# A nanobody against a DUF427 domain-containing protein

The nanobody covered a surface of strands and loops on its target, a DUF427 domain-containing protein. Tyrosines, prolines, a valine and a tryptophan shared this surface with threonines and charged residues. All structures and binding effects described here were computed, and none was measured.

Target sequence: MTLHDSRKPPGPDHPIAIEPNPKRVQVRFAGRVIADSRQALVLREASYPPVQYVPRGDVDMAALERSRHATTCPYKGEASYFTLNHAGQRAENAVWSYEHPHPAVAAIAGHLAFYPDRVESIEES

Starting nanobody: QLQLVESGGGLVQAGGSMRLSCAASRNIKTYLVGWHRQAPGKQRELVAKIVGDKTTYADSVKGRFTISRDNTKNTVYLQMNSLKVEDTAVYYCAADQGGNGLEYWGQGTQVTVSS

Residues are numbered sequentially along each chain, without an antibody numbering scheme. At the start, the binder's first two recognition loops, CDR1 and CDR2, met target Ser47, Tyr48, Pro49 and Asp117. The third, CDR3, reached from target Tyr48 to Thr71, Lys76, Trp96 and Tyr115. Each trial was compared with the baseline, the best design up to that point.

## Trial 1: G52L, Q97I and G99M

Introduced into the baseline, G52L, Q97I and G99M produced a large loss in predicted binding. In the binder, Gly52 of CDR2 had grazed target Ser47, while in CDR3 Gln97 had rested against target Tyr115 and Pro116 and the Gly99 backbone had hydrogen-bonded to target Lys76. The variant could not be placed reliably, and no single swap could be blamed.

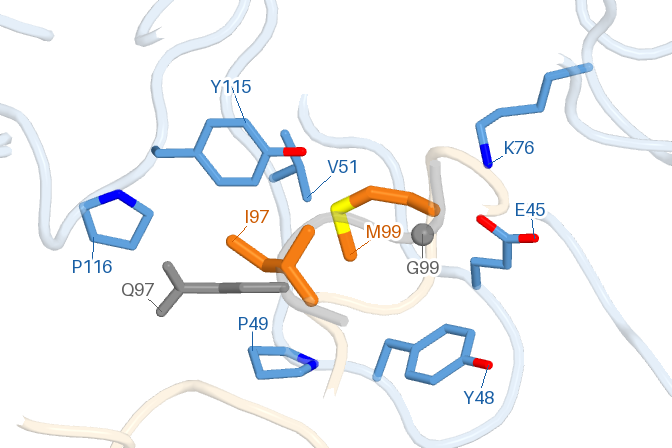
Binder swaps G99M and Q97I near target Lys76, Tyr115 and Pro116, with old side chains gray, new ones orange and target residues blue. The close-ups each come from a single predicted structure, whose polar contacts are dashed; a bond that most other predictions lack is treated as absent in the text.

## Trial 2: G99E

In the presence of G99E, modelled binding appeared greatly diminished. Binder Gly99 had offered its backbone to target Lys76, and although glutamate might in principle pair with lysine, no dependable arrangement emerged. Glycine fits tight spaces and adopts backbone angles difficult for other residues, and either property may have mattered here.

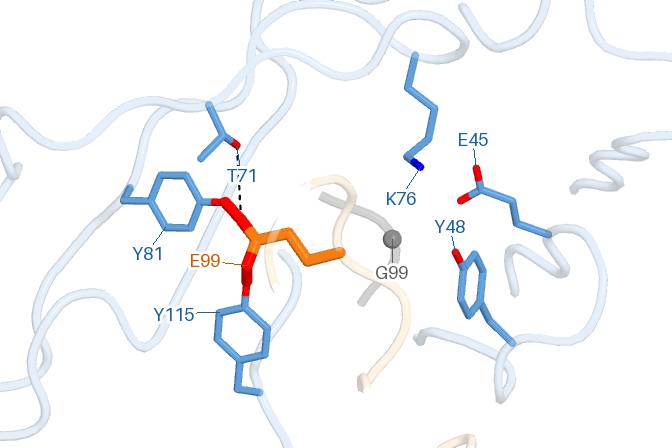
Binder swap G99E with target Glu45, Tyr48 and Lys76.

## Trial 3: R26N, G52A and G98I

This trial combined R26N, G52A and G98I, and predicted affinity improved. In CDR3, binder Gly98 had only skimmed the surface, whereas Ile98 settled against target Val51, Trp96 and Tyr115. Binder Ala52 brushed target Ser47 as glycine had, and Asn26 in CDR1 gave up the arginine's salt bridge and hydrogen bond to target Asp117.

Elsewhere, binder Gln1, Lys54 and Gln97 gained polar contacts with target Arg118, Asp13 and Asp117, respectively, while some contacts lapsed, including the bond from binder Tyr31 to target Asp117. Covering a hydrophobic patch was a plausible source of the gain, though no swap was isolated. All three entered the baseline.

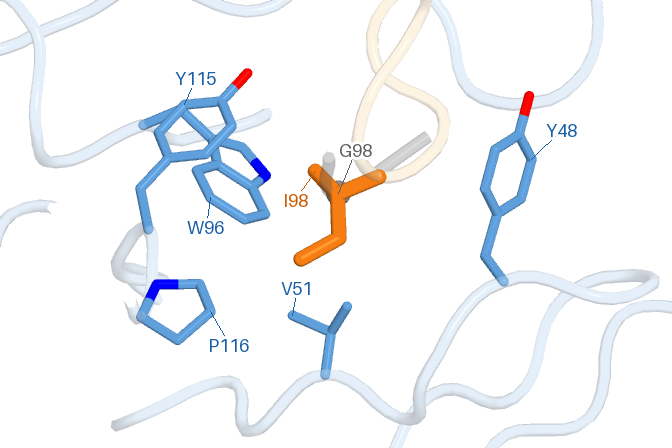
Binder swap G98I with target Val51, Trp96 and Tyr115.

## Trial 4: G99V, N100H and Y104D

With G99V, N100H and Y104D, computed binding deteriorated sharply against the baseline. Binder Asn100 had hydrogen-bonded to target Tyr81, Trp96, Tyr98 and Tyr115, and through its backbone to Thr71. Binder Tyr104 had bonded to target Arg118, and Gly99 to target Lys76. No trustworthy complex emerged, and the effects of these CDR3 swaps could not be separated.

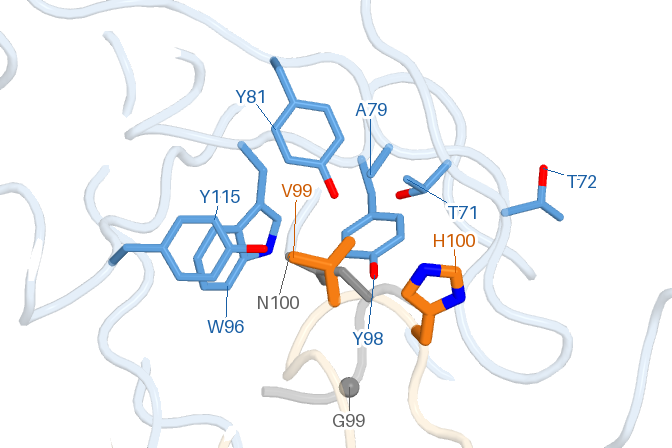
Binder swaps N100H and G99V with target Thr71, Tyr81 and Trp96.

## Trial 5: N100W

Owing to N100W, the complex was predicted to weaken greatly. The small amide of binder Asn100 had sat among the target's aromatic rings, bonding to their polar groups. Tryptophan probably could neither fit that space nor reproduce those bonds, although its own position remained uncertain.

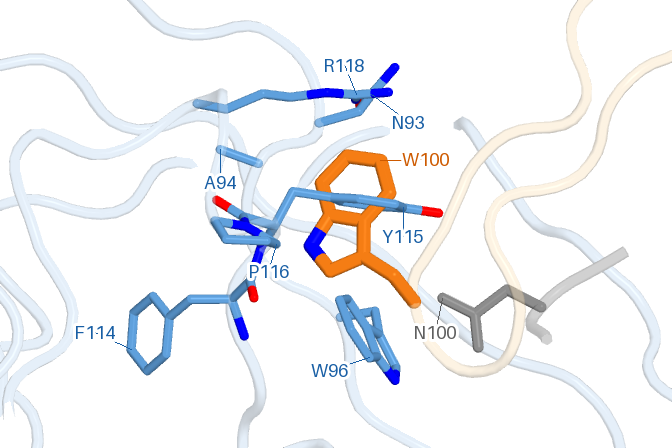
Binder swap N100W, laid onto the earlier design's pose, with target Trp96, Phe114 and Tyr115.

## Trial 6: Y31R, N100D and Y104K

Placed in the baseline, Y31R, N100D and Y104K produced a steep loss in expected binding. Binder Tyr31 of CDR1 had only brushed target Asp117, while Tyr104 had bonded to target Arg118. The variant had no reliable placement. A charge at binder position 100 may have been costly to bury, or Lys104 may have repelled the target's arginine, but neither swap was tested alone.

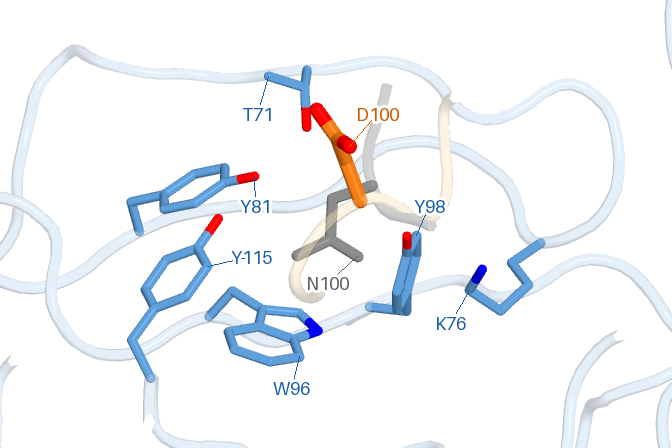
Binder swap N100D with target Tyr81, Trp96, Tyr98 and Tyr115.

## Trial 7: D96L

With D96L present, predicted binding appeared much diminished. Binder Asp96, in CDR3, had lain against target Tyr48 and hydrogen-bonded to it. A leucine side chain can cover a ring but cannot accept a hydrogen bond, and the lack of a well-defined complex suggested that nonpolar contact was no substitute.

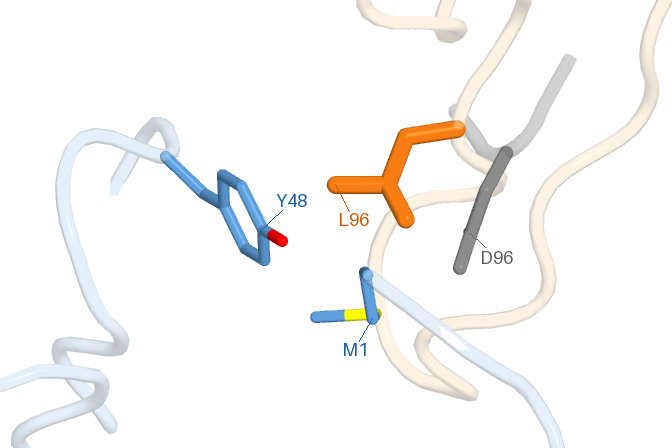
Binder swap D96L with target Met1 and Tyr48.

## Trial 8: V51L

The swap was V51L, and computed affinity improved. In CDR2, binder Val51 had scarcely reached target Ser47, whereas Leu51 pressed against both Ser47 and Tyr48. Leucine's extra carbon probably closed a gap beside this target loop. Although binder Asn100 lost its hydrogen bond to target Trp96, the variant became the baseline.

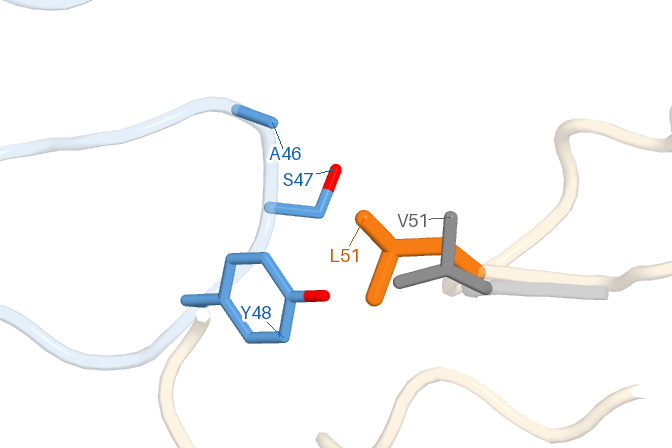
Binder swap V51L with target Ala46, Ser47 and Tyr48.

## Trial 9: L32M, Q97M and N100P

After L32M, Q97M and N100P, modelled binding deteriorated relative to the baseline. Binder Met32, in CDR1, kept leucine's contact with target Tyr48. Binder Met97 lay along target Tyr115, Pro116 and Asp117 but lacked glutamine's hydrogen bond to the aspartate. Binder Pro100 retained the backbone bond to target Thr71 and touched Trp96 and Tyr115, yet lost the bonds to Tyr81 and Tyr98.

Bonds from binder Lys54 to target Asp13 and from binder Glu103 to target Tyr115 also disappeared. Added packing apparently failed to repay the lost polar contacts.

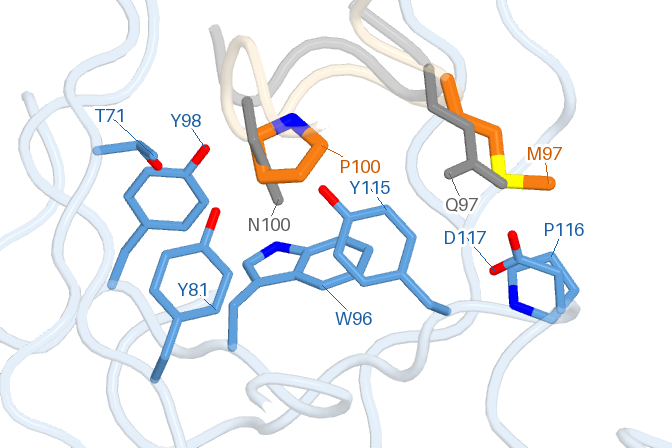
Binder swaps N100P and Q97M with target Thr71, Trp96, Tyr115 and Asp117.

## Trial 10: D96N

As a result of D96N, the modelled complex weakened severely. Asparagine has nearly the shape of binder Asp96 and could in principle still bond to target Tyr48, yet the variant found no convincing position. Together with D96L, this suggested that the charged carboxylate itself mattered.

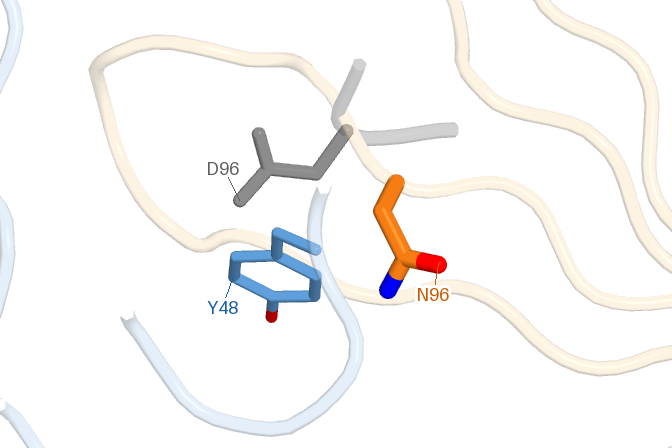
Binder swap D96N with target Tyr48.

## Trial 11: L32Y, Q97F and N100E

Introduced together, L32Y, Q97F and N100E produced a large loss in predicted binding. Aromatic rings replaced binder Leu32, beside target Tyr48, and binder Gln97, beside target Tyr115 and Asp117. Their new contacts could not be established. A longer, charged residue may have been unsuited to the site of binder Asn100, but the rings could also have contributed.

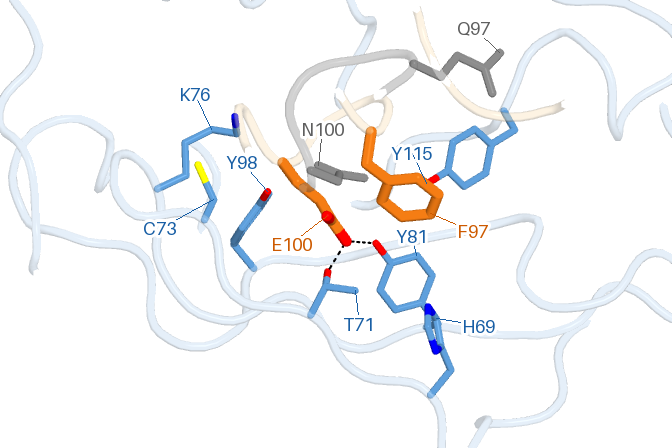
Binder swaps N100E and Q97F with target Thr71, Tyr81, Tyr98 and Tyr115.

## Trial 12: D96M, I98L and G101I

In the presence of D96M, I98L and G101I, computed binding appeared greatly diminished. Binder Ile98 had covered the hydrophobic patch, and Gly101 had lightly touched target Thr72. No credible arrangement remained. Removing binder Asp96 from beside target Tyr48 might have sufficed, given the earlier single swaps there, so the trial said little about its companions.

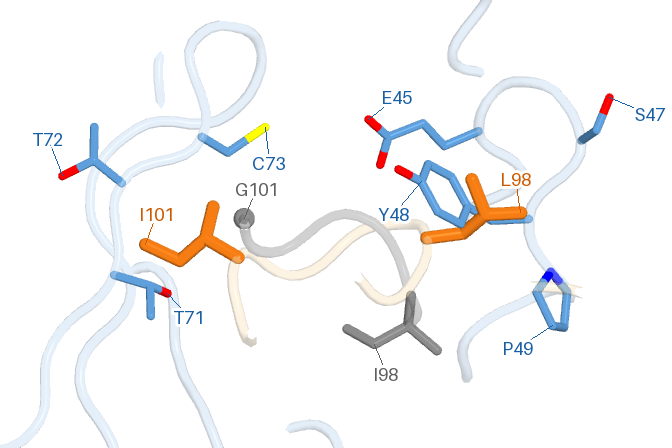
Binder swaps I98L and G101I, laid onto the earlier design's pose, with target Tyr48, Pro49 and Thr72.

## Trial 13: T30D, L51Y and G99Y

The swaps were T30D, L51Y and G99Y, and expected affinity worsened markedly. Binder Thr30, in CDR1, had leaned on target Pro49, and Leu51 on target Ser47 and Tyr48. The variant's placement was too uncertain to interpret. The result matched the earlier replacements of binder Gly99, without clearing the other two swaps.

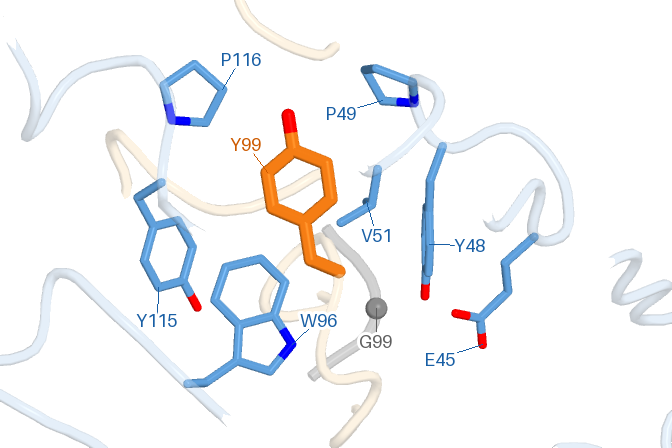
Binder swap G99Y with target Tyr48, Val51, Trp96 and Tyr115.

## Trial 14: Q97W, N100M and E103V

With Q97W, N100M and E103V, predicted binding fell far below the baseline. All three original CDR3 side chains had made hydrogen bonds: Gln97 to target Asp117, Asn100 to target Tyr81 and Tyr98, and Glu103 to target Tyr81 and Tyr115. The more hydrophobic replacements gave no reliable complex, perhaps because they left those polar groups without partners.

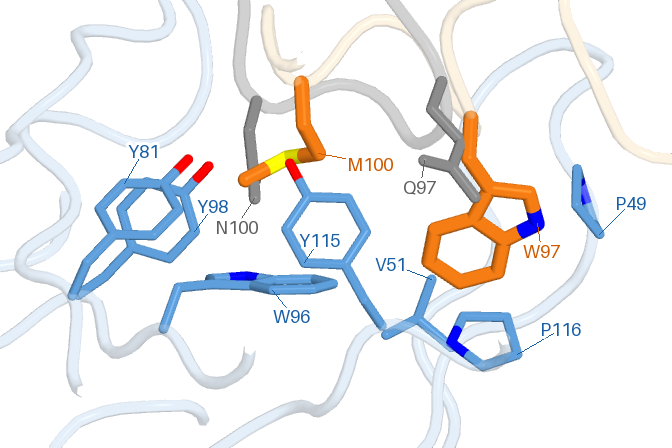
Binder swaps N100M and Q97W with target Tyr81, Trp96, Tyr98 and Tyr115.

## Trial 15: T30N, Q97E and I98Y

Following T30N, Q97E and I98Y, the complex was predicted to stay about as strong as before. Binder Asn30 kept the contact with target Pro49. The binder's new Tyr98 covered target Val51, Trp96 and Tyr115 and extended to Pro49 and Pro116. However, binder Glu97 put a like charge beside target Asp117, binder Asp96 parted from target Tyr48, and binder Leu51 left target Ser47. Gains and losses may have cancelled, and the baseline was retained.

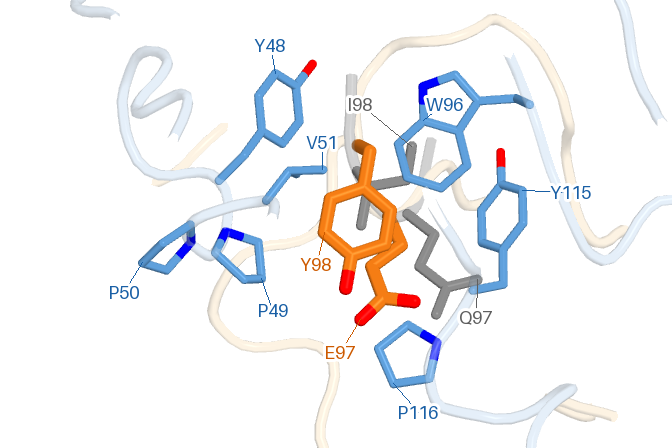
Binder swaps I98Y and Q97E with target Pro49, Val51, Trp96 and Tyr115.

## Trial 16: N26R

Introduced into the baseline, N26R produced a large loss in computed binding. Binder Asn26 had made no lasting contact with the target, and arginine here had formed a salt bridge with target Asp117 in the starting design. Nevertheless, this variant could not be positioned with confidence. The contacts did not explain the result.

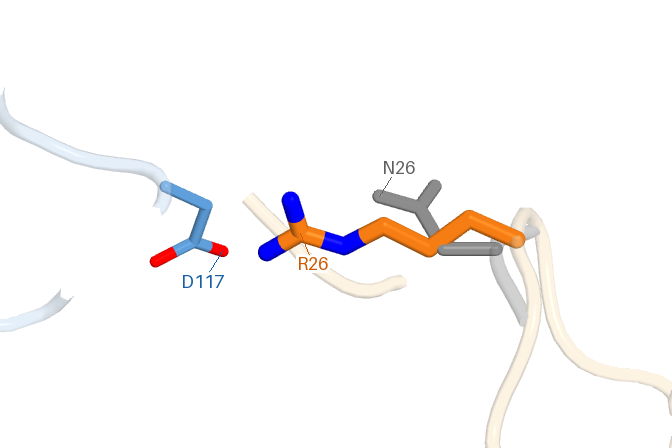
Binder swap N26R, laid onto the earlier design's pose, with target Asp117.

## Trial 17: L32A, I98L and L102P

In the presence of L32A, I98L and L102P, modelled binding appeared enhanced. Binder Leu98 kept isoleucine's contacts with target Val51, Trp96 and Tyr115 and also reached Pro49. Binder Ala32 still touched target Tyr48, while Asn100 lost its bond to target Tyr81. Binder Pro102, like the leucine before it, made no persistent contact, though it may have stiffened CDR3. All three swaps were carried into the baseline.

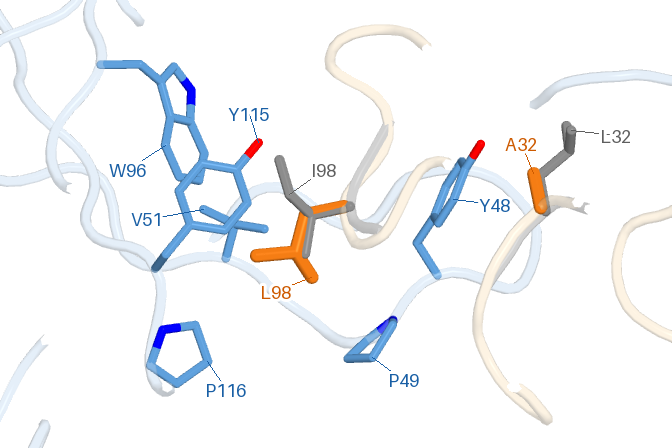
Binder swaps I98L and L32A with target Tyr48, Pro49, Val51 and Trp96.

## Trial 18: A32L

The swap was A32L, and predicted affinity was essentially maintained. Both alanine and leucine at binder position 32 rested against target Tyr48, and the baseline kept alanine. This reversal implied that the preceding gain had come from I98L, L102P or both.

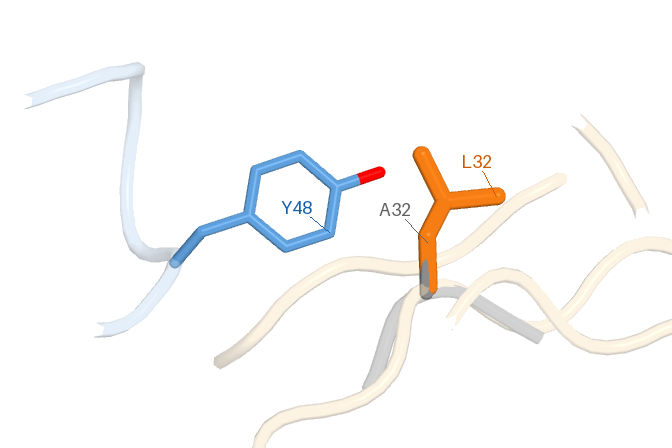
Binder swap A32L with target Tyr48.

## What the predictions favored

The best design was that of trial 17, with predicted binding far better than the start. It carried R26N, L32A, V51L, G52A, G98L and L102P.

Final nanobody: QLQLVESGGGLVQAGGSMRLSCAASNNIKTYAVGWHRQAPGKQRELVAKILADKTTYADSVKGRFTISRDNTKNTVYLQMNSLKVEDTAVYYCAADQLGNGPEYWGQGTQVTVSS

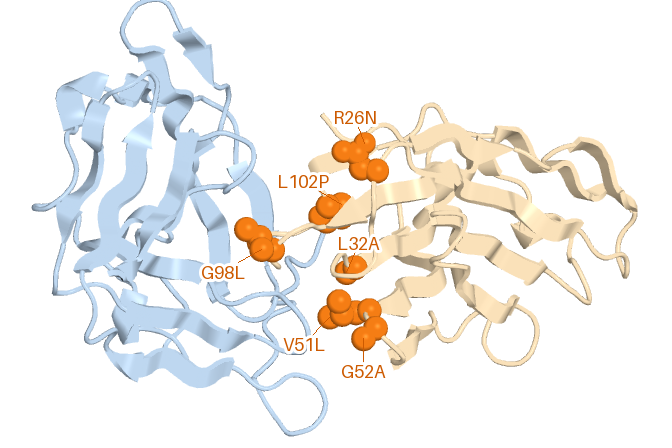
The whole final complex, with the target pale blue, the binder pale orange and side chains that differ from the start as orange spheres.

CDR3 carried most of the interface. There the predictions favored aspartate at binder position 96, facing target Tyr48, and glycine at 99, with its backbone bonded to target Lys76. At binder position 100 they favored asparagine, whose compact amide bonded to target Trp96, Tyr98 and Tyr115 in the final model. Binder Gln97, Glu103 and Tyr104 added contacts around target Tyr115 and Arg118, though none was varied alone.

Hydrophobic bulk was favored at two places where contact had been sparse. Leucine suited binder position 51, against target Ser47 and Tyr48. Isoleucine or leucine at binder position 98, over target Val51, Trp96 and Tyr115, accompanied predicted gains, always alongside other swaps. Binder position 32 accepted alanine or leucine.

The predictions disfavored any tested side chain at binder position 99, removal of the carboxylate at 96, and bulky, charged or nonpolar replacements at 100, although only tryptophan was tried there alone. They also disfavored returning arginine to position 26. Overall, they favored a binder that covered this target's hydrophobic patches while keeping small polar partners for its tyrosines and tryptophan.